# Designing a minibinder for a bacterial pyrophosphokinase

The binder covers a surface of loops and short strands, bordered by helices, on 2-amino-4-hydroxy-6-hydroxymethyldihydropteridine pyrophosphokinase from Zetaproteobacteria. All structures and binding outcomes here are predictions from modeled interfaces, not measurements.

Target sequence: MNEYLIALGGNLGDAPATLRRARTAIAALPDTSVTASSLLYRTPPIGPPGQPDYYNAVIAVTTALSPLSLLDALQAIENCHGRVRLEHWGARTLDLDIIAMGTQIIEQPRLIVPHPYMHCRQFVLRPLCDIQPQWHHPLLGKSATSLLATVEQDEGVALTMGEIW

Starting binder, 79 residues: RLLLSDLSEETRRRMIRRMLLYARRRLRRRARRRGRSEADAEAAAREIRRALERYLSESPDWTPYELDRFLDEEVRRLL

Edits always refer to the binder. Each variant is made from the current lead, initially the starting binder, and replaces it only if predicted to bind better.

## 1. L2F/Y22S

Is the L2F/Y22S variant predicted to bind more strongly than the current lead?

Result: No, far more weakly. In the lead, Tyr22 of helix 1 hydrogen-bonds to target His115 and packs against His115, Pro116 and Tyr117, while Leu2, in the N-terminal loop, only grazes target Asp154. The variant has no reliable pose. Shrinking the tyrosine is the likelier cause, though the edits are not separated.

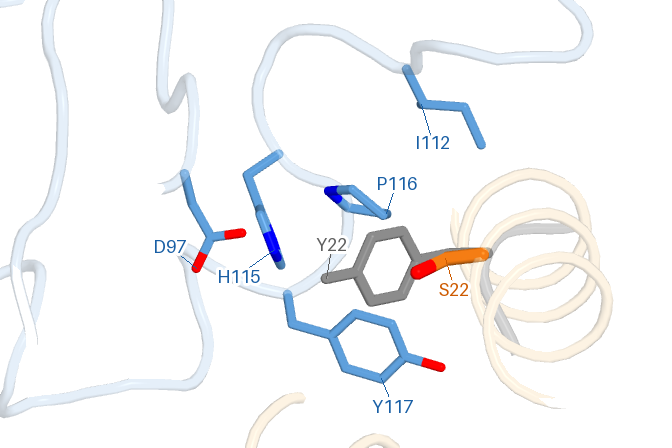
Y22S near target His115, Pro116 and Tyr117, with the old side chain gray, the new one orange and target residues blue. The close-ups each come from a single predicted structure, whose polar contacts are dashed; some don't hold up in repeat predictions, and the text doesn't count them.

## 2. L71Y

How does L71Y compare with the current lead in predicted affinity?

Result: It matches the lead closely. Leu71 in helix 3 packs against target Tyr117, which the new tyrosine hardly reaches. Binder Asp68 also loses its packing there, but gains elsewhere, including a salt bridge from binder Arg29 to target Glu78, may compensate.

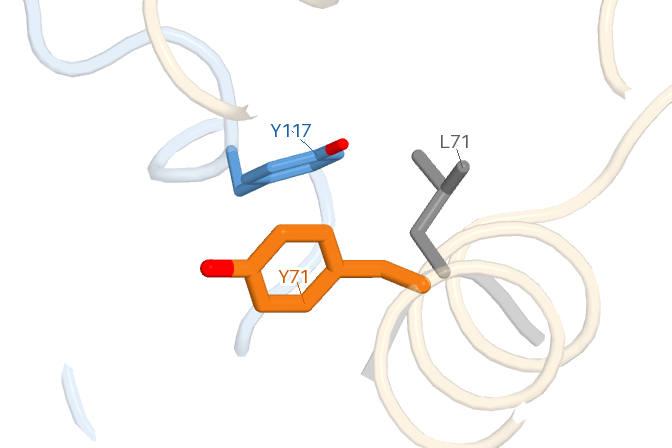
L71Y beside target Tyr117.

## 3. R14Y/M15I

Does R14Y/M15I leave predicted affinity intact?

Result: No, it drops sharply. In helix 1, Arg14 forms a salt bridge with target Glu107 and touches Leu139, while Met15 lies against target His119, His137, Leu139 and Leu140. No dependable pose emerges for the variant. Losing the charge or exchanging flexible methionine for branched isoleucine could each be responsible.

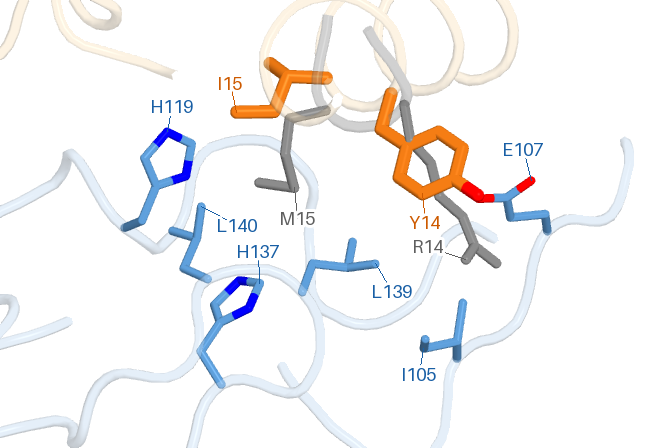
R14Y/M15I near target Glu107, His119, Leu139 and Leu140.

## 4. M19L

Is modeled binding preserved in the M19L variant?

Result: Yes, essentially. Met19 in helix 1 packs against target Pro116 and Tyr117, and its backbone hydrogen-bonds to Tyr117. Leucine keeps only the Tyr117 packing, while binder Leu2 gains contact with target Leu140. Another hydrophobic side chain of similar size apparently suffices.

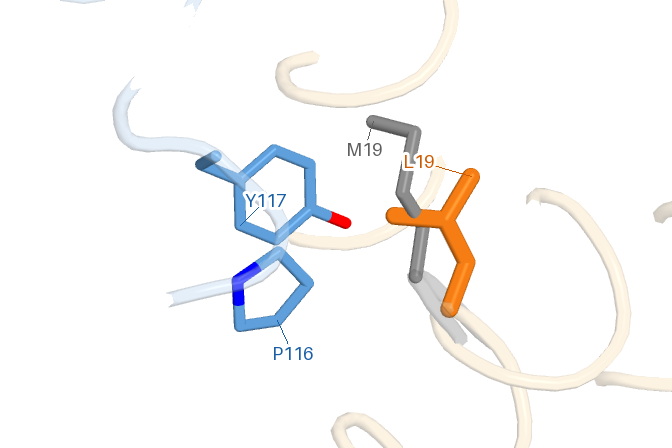
M19L beside target Pro116 and Tyr117.

## 5. Y22H

Would the Y22H variant be expected to lose grip on the target?

Result: Yes, its predicted grip loosens. The model cannot place this variant with confidence. Histidine is aromatic and can form hydrogen bonds, but it is shorter and more polar than tyrosine, so it may fail to both reach target His115 and cover Pro116 and Tyr117.

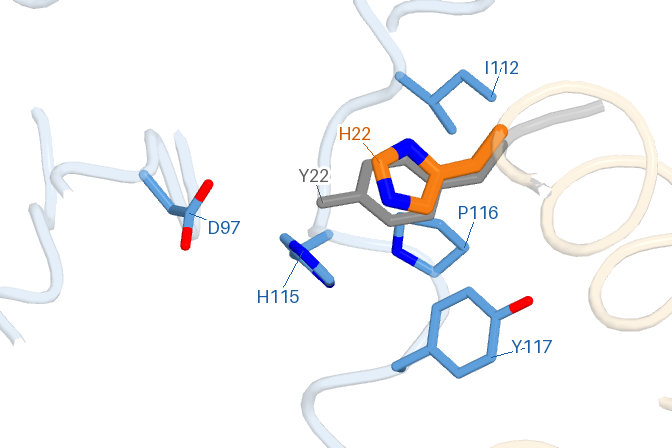
Y22H near target His115, Pro116 and Tyr117.

## 6. R25F

Is R25F predicted to be harmful or helpful?

Result: Neither, apparently. Arg25 in helix 1 hydrogen-bonds to the backbone of target Arg110 and packs along Arg110, Leu111 and Ile112. Phenylalanine merely brushes target Gln75 and Arg110, suggesting that the arginine's contacts bring little net benefit.

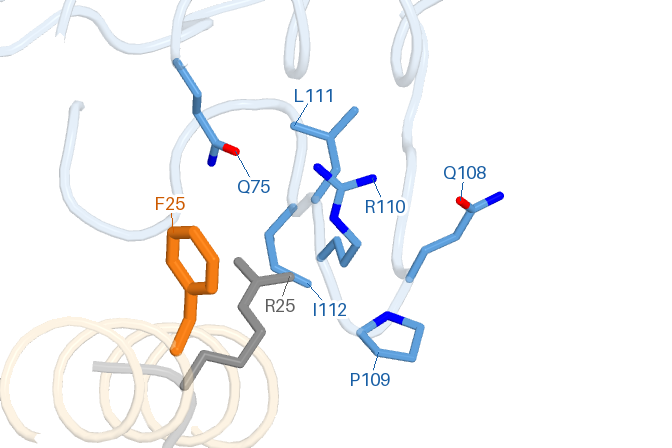
R25F near target Gln75, Arg110, Leu111 and Ile112.

## 7. L3W/T11K

Is the L3W/T11K variant a stronger binder in the model?

Result: No, weaker. Leu3 in the N-terminal loop rests on target His119, and Thr11 in helix 1 lightly touches target Leu139. The variant's pose is uncertain, so contacts cannot show whether tryptophan's bulk or lysine's charge is at fault.

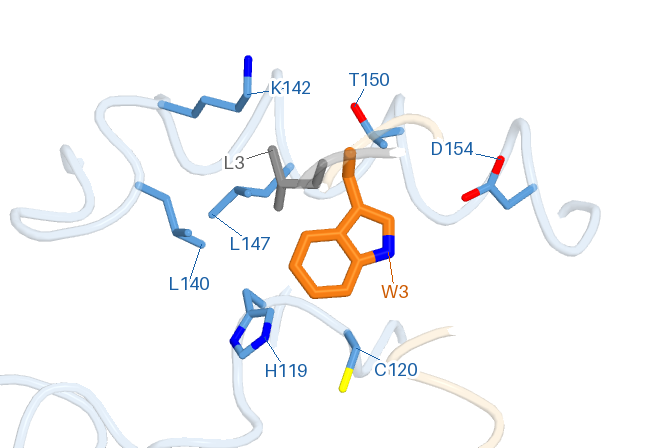
L3W near target His119, Cys120 and Leu140.

## 8. R25Q/D68E

How does the predicted affinity of R25Q/D68E compare with the current lead's?

Result: It outperforms the lead and replaces it. Gln25 trades arginine's hydrogen bond for bonds to the backbone of target Gln108 and Pro109, and packs against Pro109 and Arg110. In helix 3, Glu68 keeps aspartate's salt bridge with target Arg121 and its packing on Tyr117, and also reaches Cys120. Binder Met19 loses its backbone hydrogen bond to Tyr117, and Leu71 its packing there. A neutral amide beside a target arginine and a longer acid both seem suitable, but neither can be credited alone.

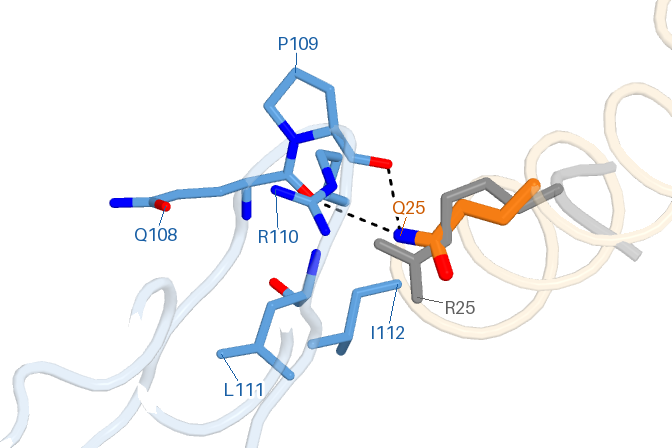
R25Q beside target Gln108, Pro109 and Arg110.

## 9. E68I

Does E68I leave the computed affinity intact?

Result: No, it drops. Isoleucine packs against target Pro116 and Tyr117, but the Arg121 salt bridge and Cys120 contact disappear, and the binder sits differently. The acid probably helps hold helix 3 in position.

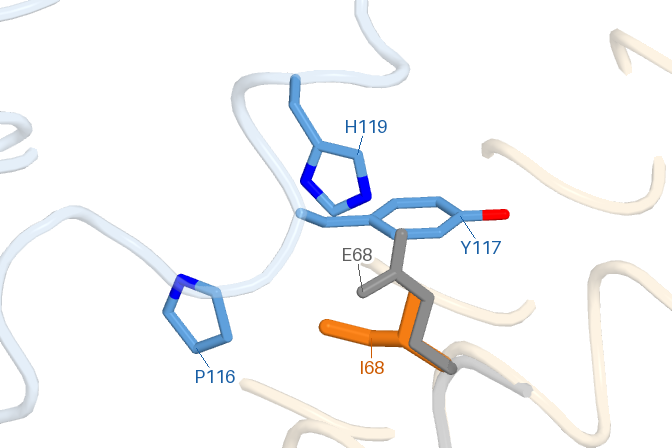
E68I near target Pro116, Tyr117 and His119.

## 10. R1N

Is predicted binding preserved with R1N?

Result: Yes, essentially. The binder's N-terminal Arg1 lies against target Asp154, which asparagine scarcely touches. Binder Leu3 gains packing on target His119, while Arg18 loses a hydrogen bond to the backbone of target Val113. The terminal arginine seems dispensable.

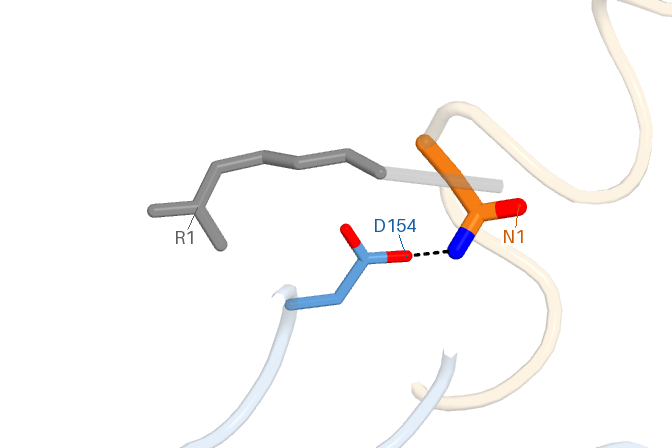
R1N beside target Asp154.

## 11. L2K/Y22I

Would L2K/Y22I be expected to loosen the binder's grip?

Result: Yes, greatly, in the model. Ile22 retains only the packing on target Pro116, losing the His115 and Tyr117 contacts, hydrogen bond included. Leu2 skims target Leu140, Lys142, Thr150 and Asp154, whereas Lys2 skims only Asp154. Position 22 probably matters more, although both change together.

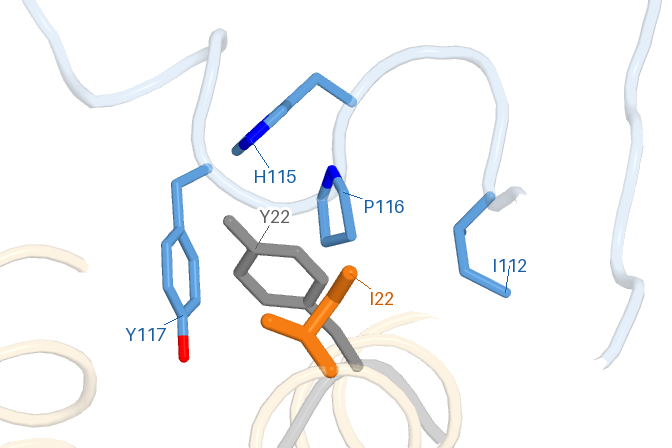
Y22I near target His115, Pro116 and Tyr117.

## 12. R18M

Does the model find R18M harmful or helpful?

Result: Neither, apparently. Arg18 in helix 1 forms a salt bridge with target Glu107 and hydrogen-bonds to the backbone of Val113 and Pro114. Methionine gives these up but keeps the packing on target Glu107, Ile112 and Leu139, and adds Ile105. Nonpolar contact may offset the lost polar bonds.

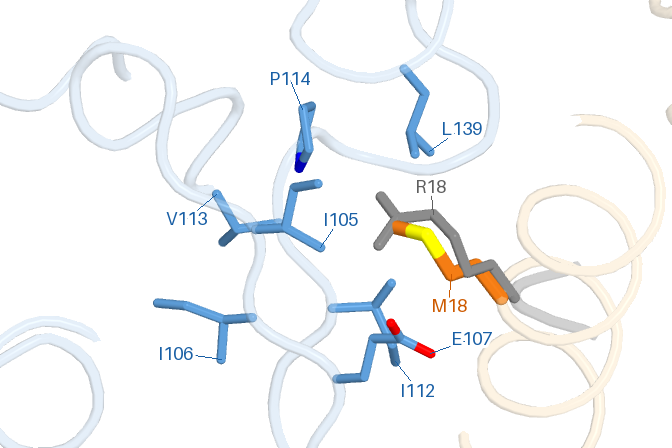
R18M among target Ile105, Glu107, Ile112 and Leu139.

## 13. Y22W

Is the Y22W variant predicted to be a stronger binder than the current lead?

Result: No, much weaker. Tryptophan still packs against target His115, Pro116 and Tyr117, but the hydrogen bond to His115 is gone. Taken with the serine, histidine and isoleucine variants, this suggests that the site needs tyrosine's particular shape and hydroxyl position.

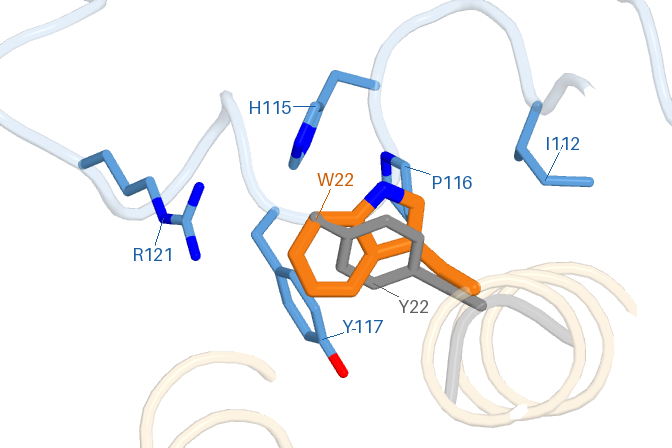
Y22W against target His115, Pro116 and Tyr117.

## 14. P64S

How does P64S compare with the current lead in modeled affinity?

Result: It does better and becomes the current lead. Pro64 in helix 3 packs against target His119 and Cys120. Serine stays against His119 and adds a hydrogen bond that proline's side chain cannot make, plausibly explaining the gain. Binder Leu2 also settles onto His119.

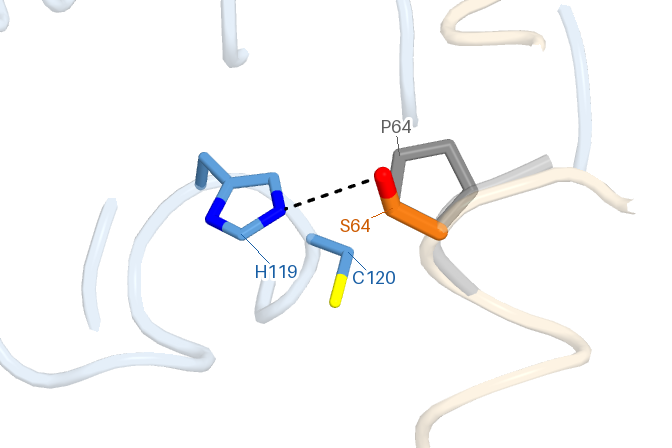
P64S beside target His119 and Cys120.

## 15. M19Q/E68V

Does M19Q/E68V leave the expected affinity intact?

Result: No, it falls steeply. In the lead, Met19 and Glu68 both pack against target Tyr117, and Glu68 also touches Cys120 and pairs with Arg121. The variant finds no trustworthy pose. Removing the acid fits the E68I result, but a polar glutamine at position 19 may contribute too.

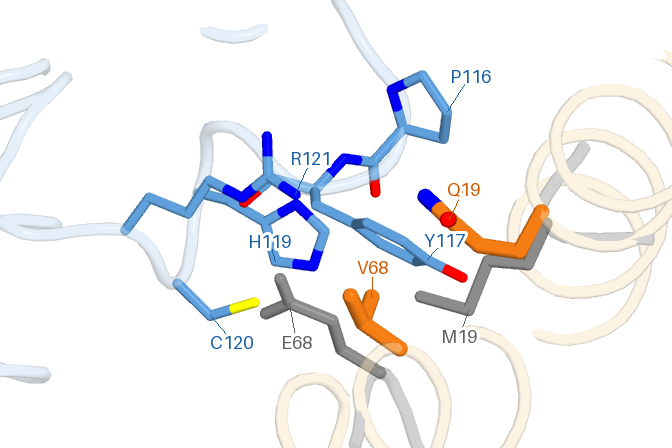
M19Q/E68V near target Tyr117, Cys120 and Arg121.

## 16. Y65H/L71Y

Is computed binding preserved in the Y65H/L71Y variant?

Result: No, it is greatly reduced. Before and after these helix 3 edits, position 65 only grazes target Cys120 and Glu155, and position 71 only grazes target Tyr117, so the contacts do not explain the loss. L71Y alone was neutral in an earlier lead, which casts suspicion on the histidine or the combination.

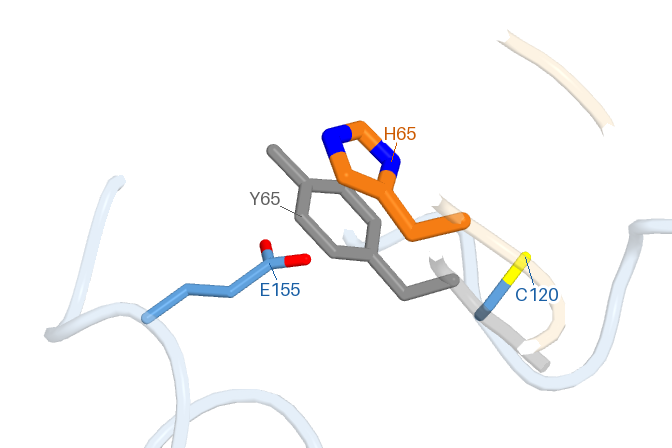
Y65H near target Cys120 and Glu155.

## 17. Y65A

Would the Y65A variant be expected to lose grip on the target?

Result: No, its predicted grip tightens, and it becomes the current lead. Tyr65 makes only glancing contact with target Cys120 and Glu155, whereas alanine packs against Cys120. Removing the ring may let helix 3 sit more snugly, which the histidine tried earlier would not allow.

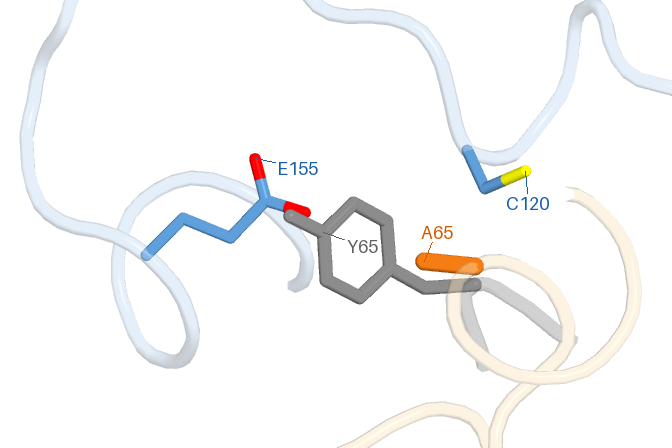
Y65A near target Cys120 and Glu155.

## What this target wants from a binder

The best design carries R25Q/P64S/Y65A/D68E. It has a confidently modeled interface and is predicted to bind far better than the starting binder.

Final sequence: RLLLSDLSEETRRRMIRRMLLYARQRLRRRARRRGRSEADAEAAAREIRRALERYLSESPDWTSAELERFLDEEVRRLL

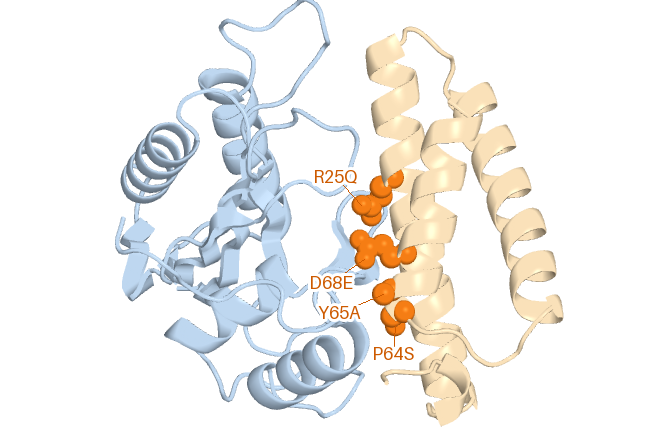
The final complex, with the target pale blue, the binder pale orange and side chains that differ from the start as orange spheres.

The predictions favor an interface centered on the target loop from His115 to Arg121. Binder position 22 needs tyrosine to cover Pro116 and Tyr117 and hydrogen-bond to His115. In helix 3, they favor an acid at 68 facing target Arg121, serine at 64 bonding to His119, and a small side chain at 65 against Cys120.

Along helix 1, the favored design keeps Arg14 beside target Glu107, Met15 against Leu139 and Leu140, and a hydrophobic residue at 19 on Tyr117. Gln25 suits the backbone of target Gln108 and Pro109, though its benefit appears only alongside D68E. Binder positions 1, 18 and 71 each tolerate the single substitution tried.

The predictions argue most clearly against replacing Tyr22 or putting a branched hydrophobic residue at 68. They also disfavor R14Y/M15I, L3W/T11K and Y65H/L71Y, although the responsible edit in each pair remains unresolved.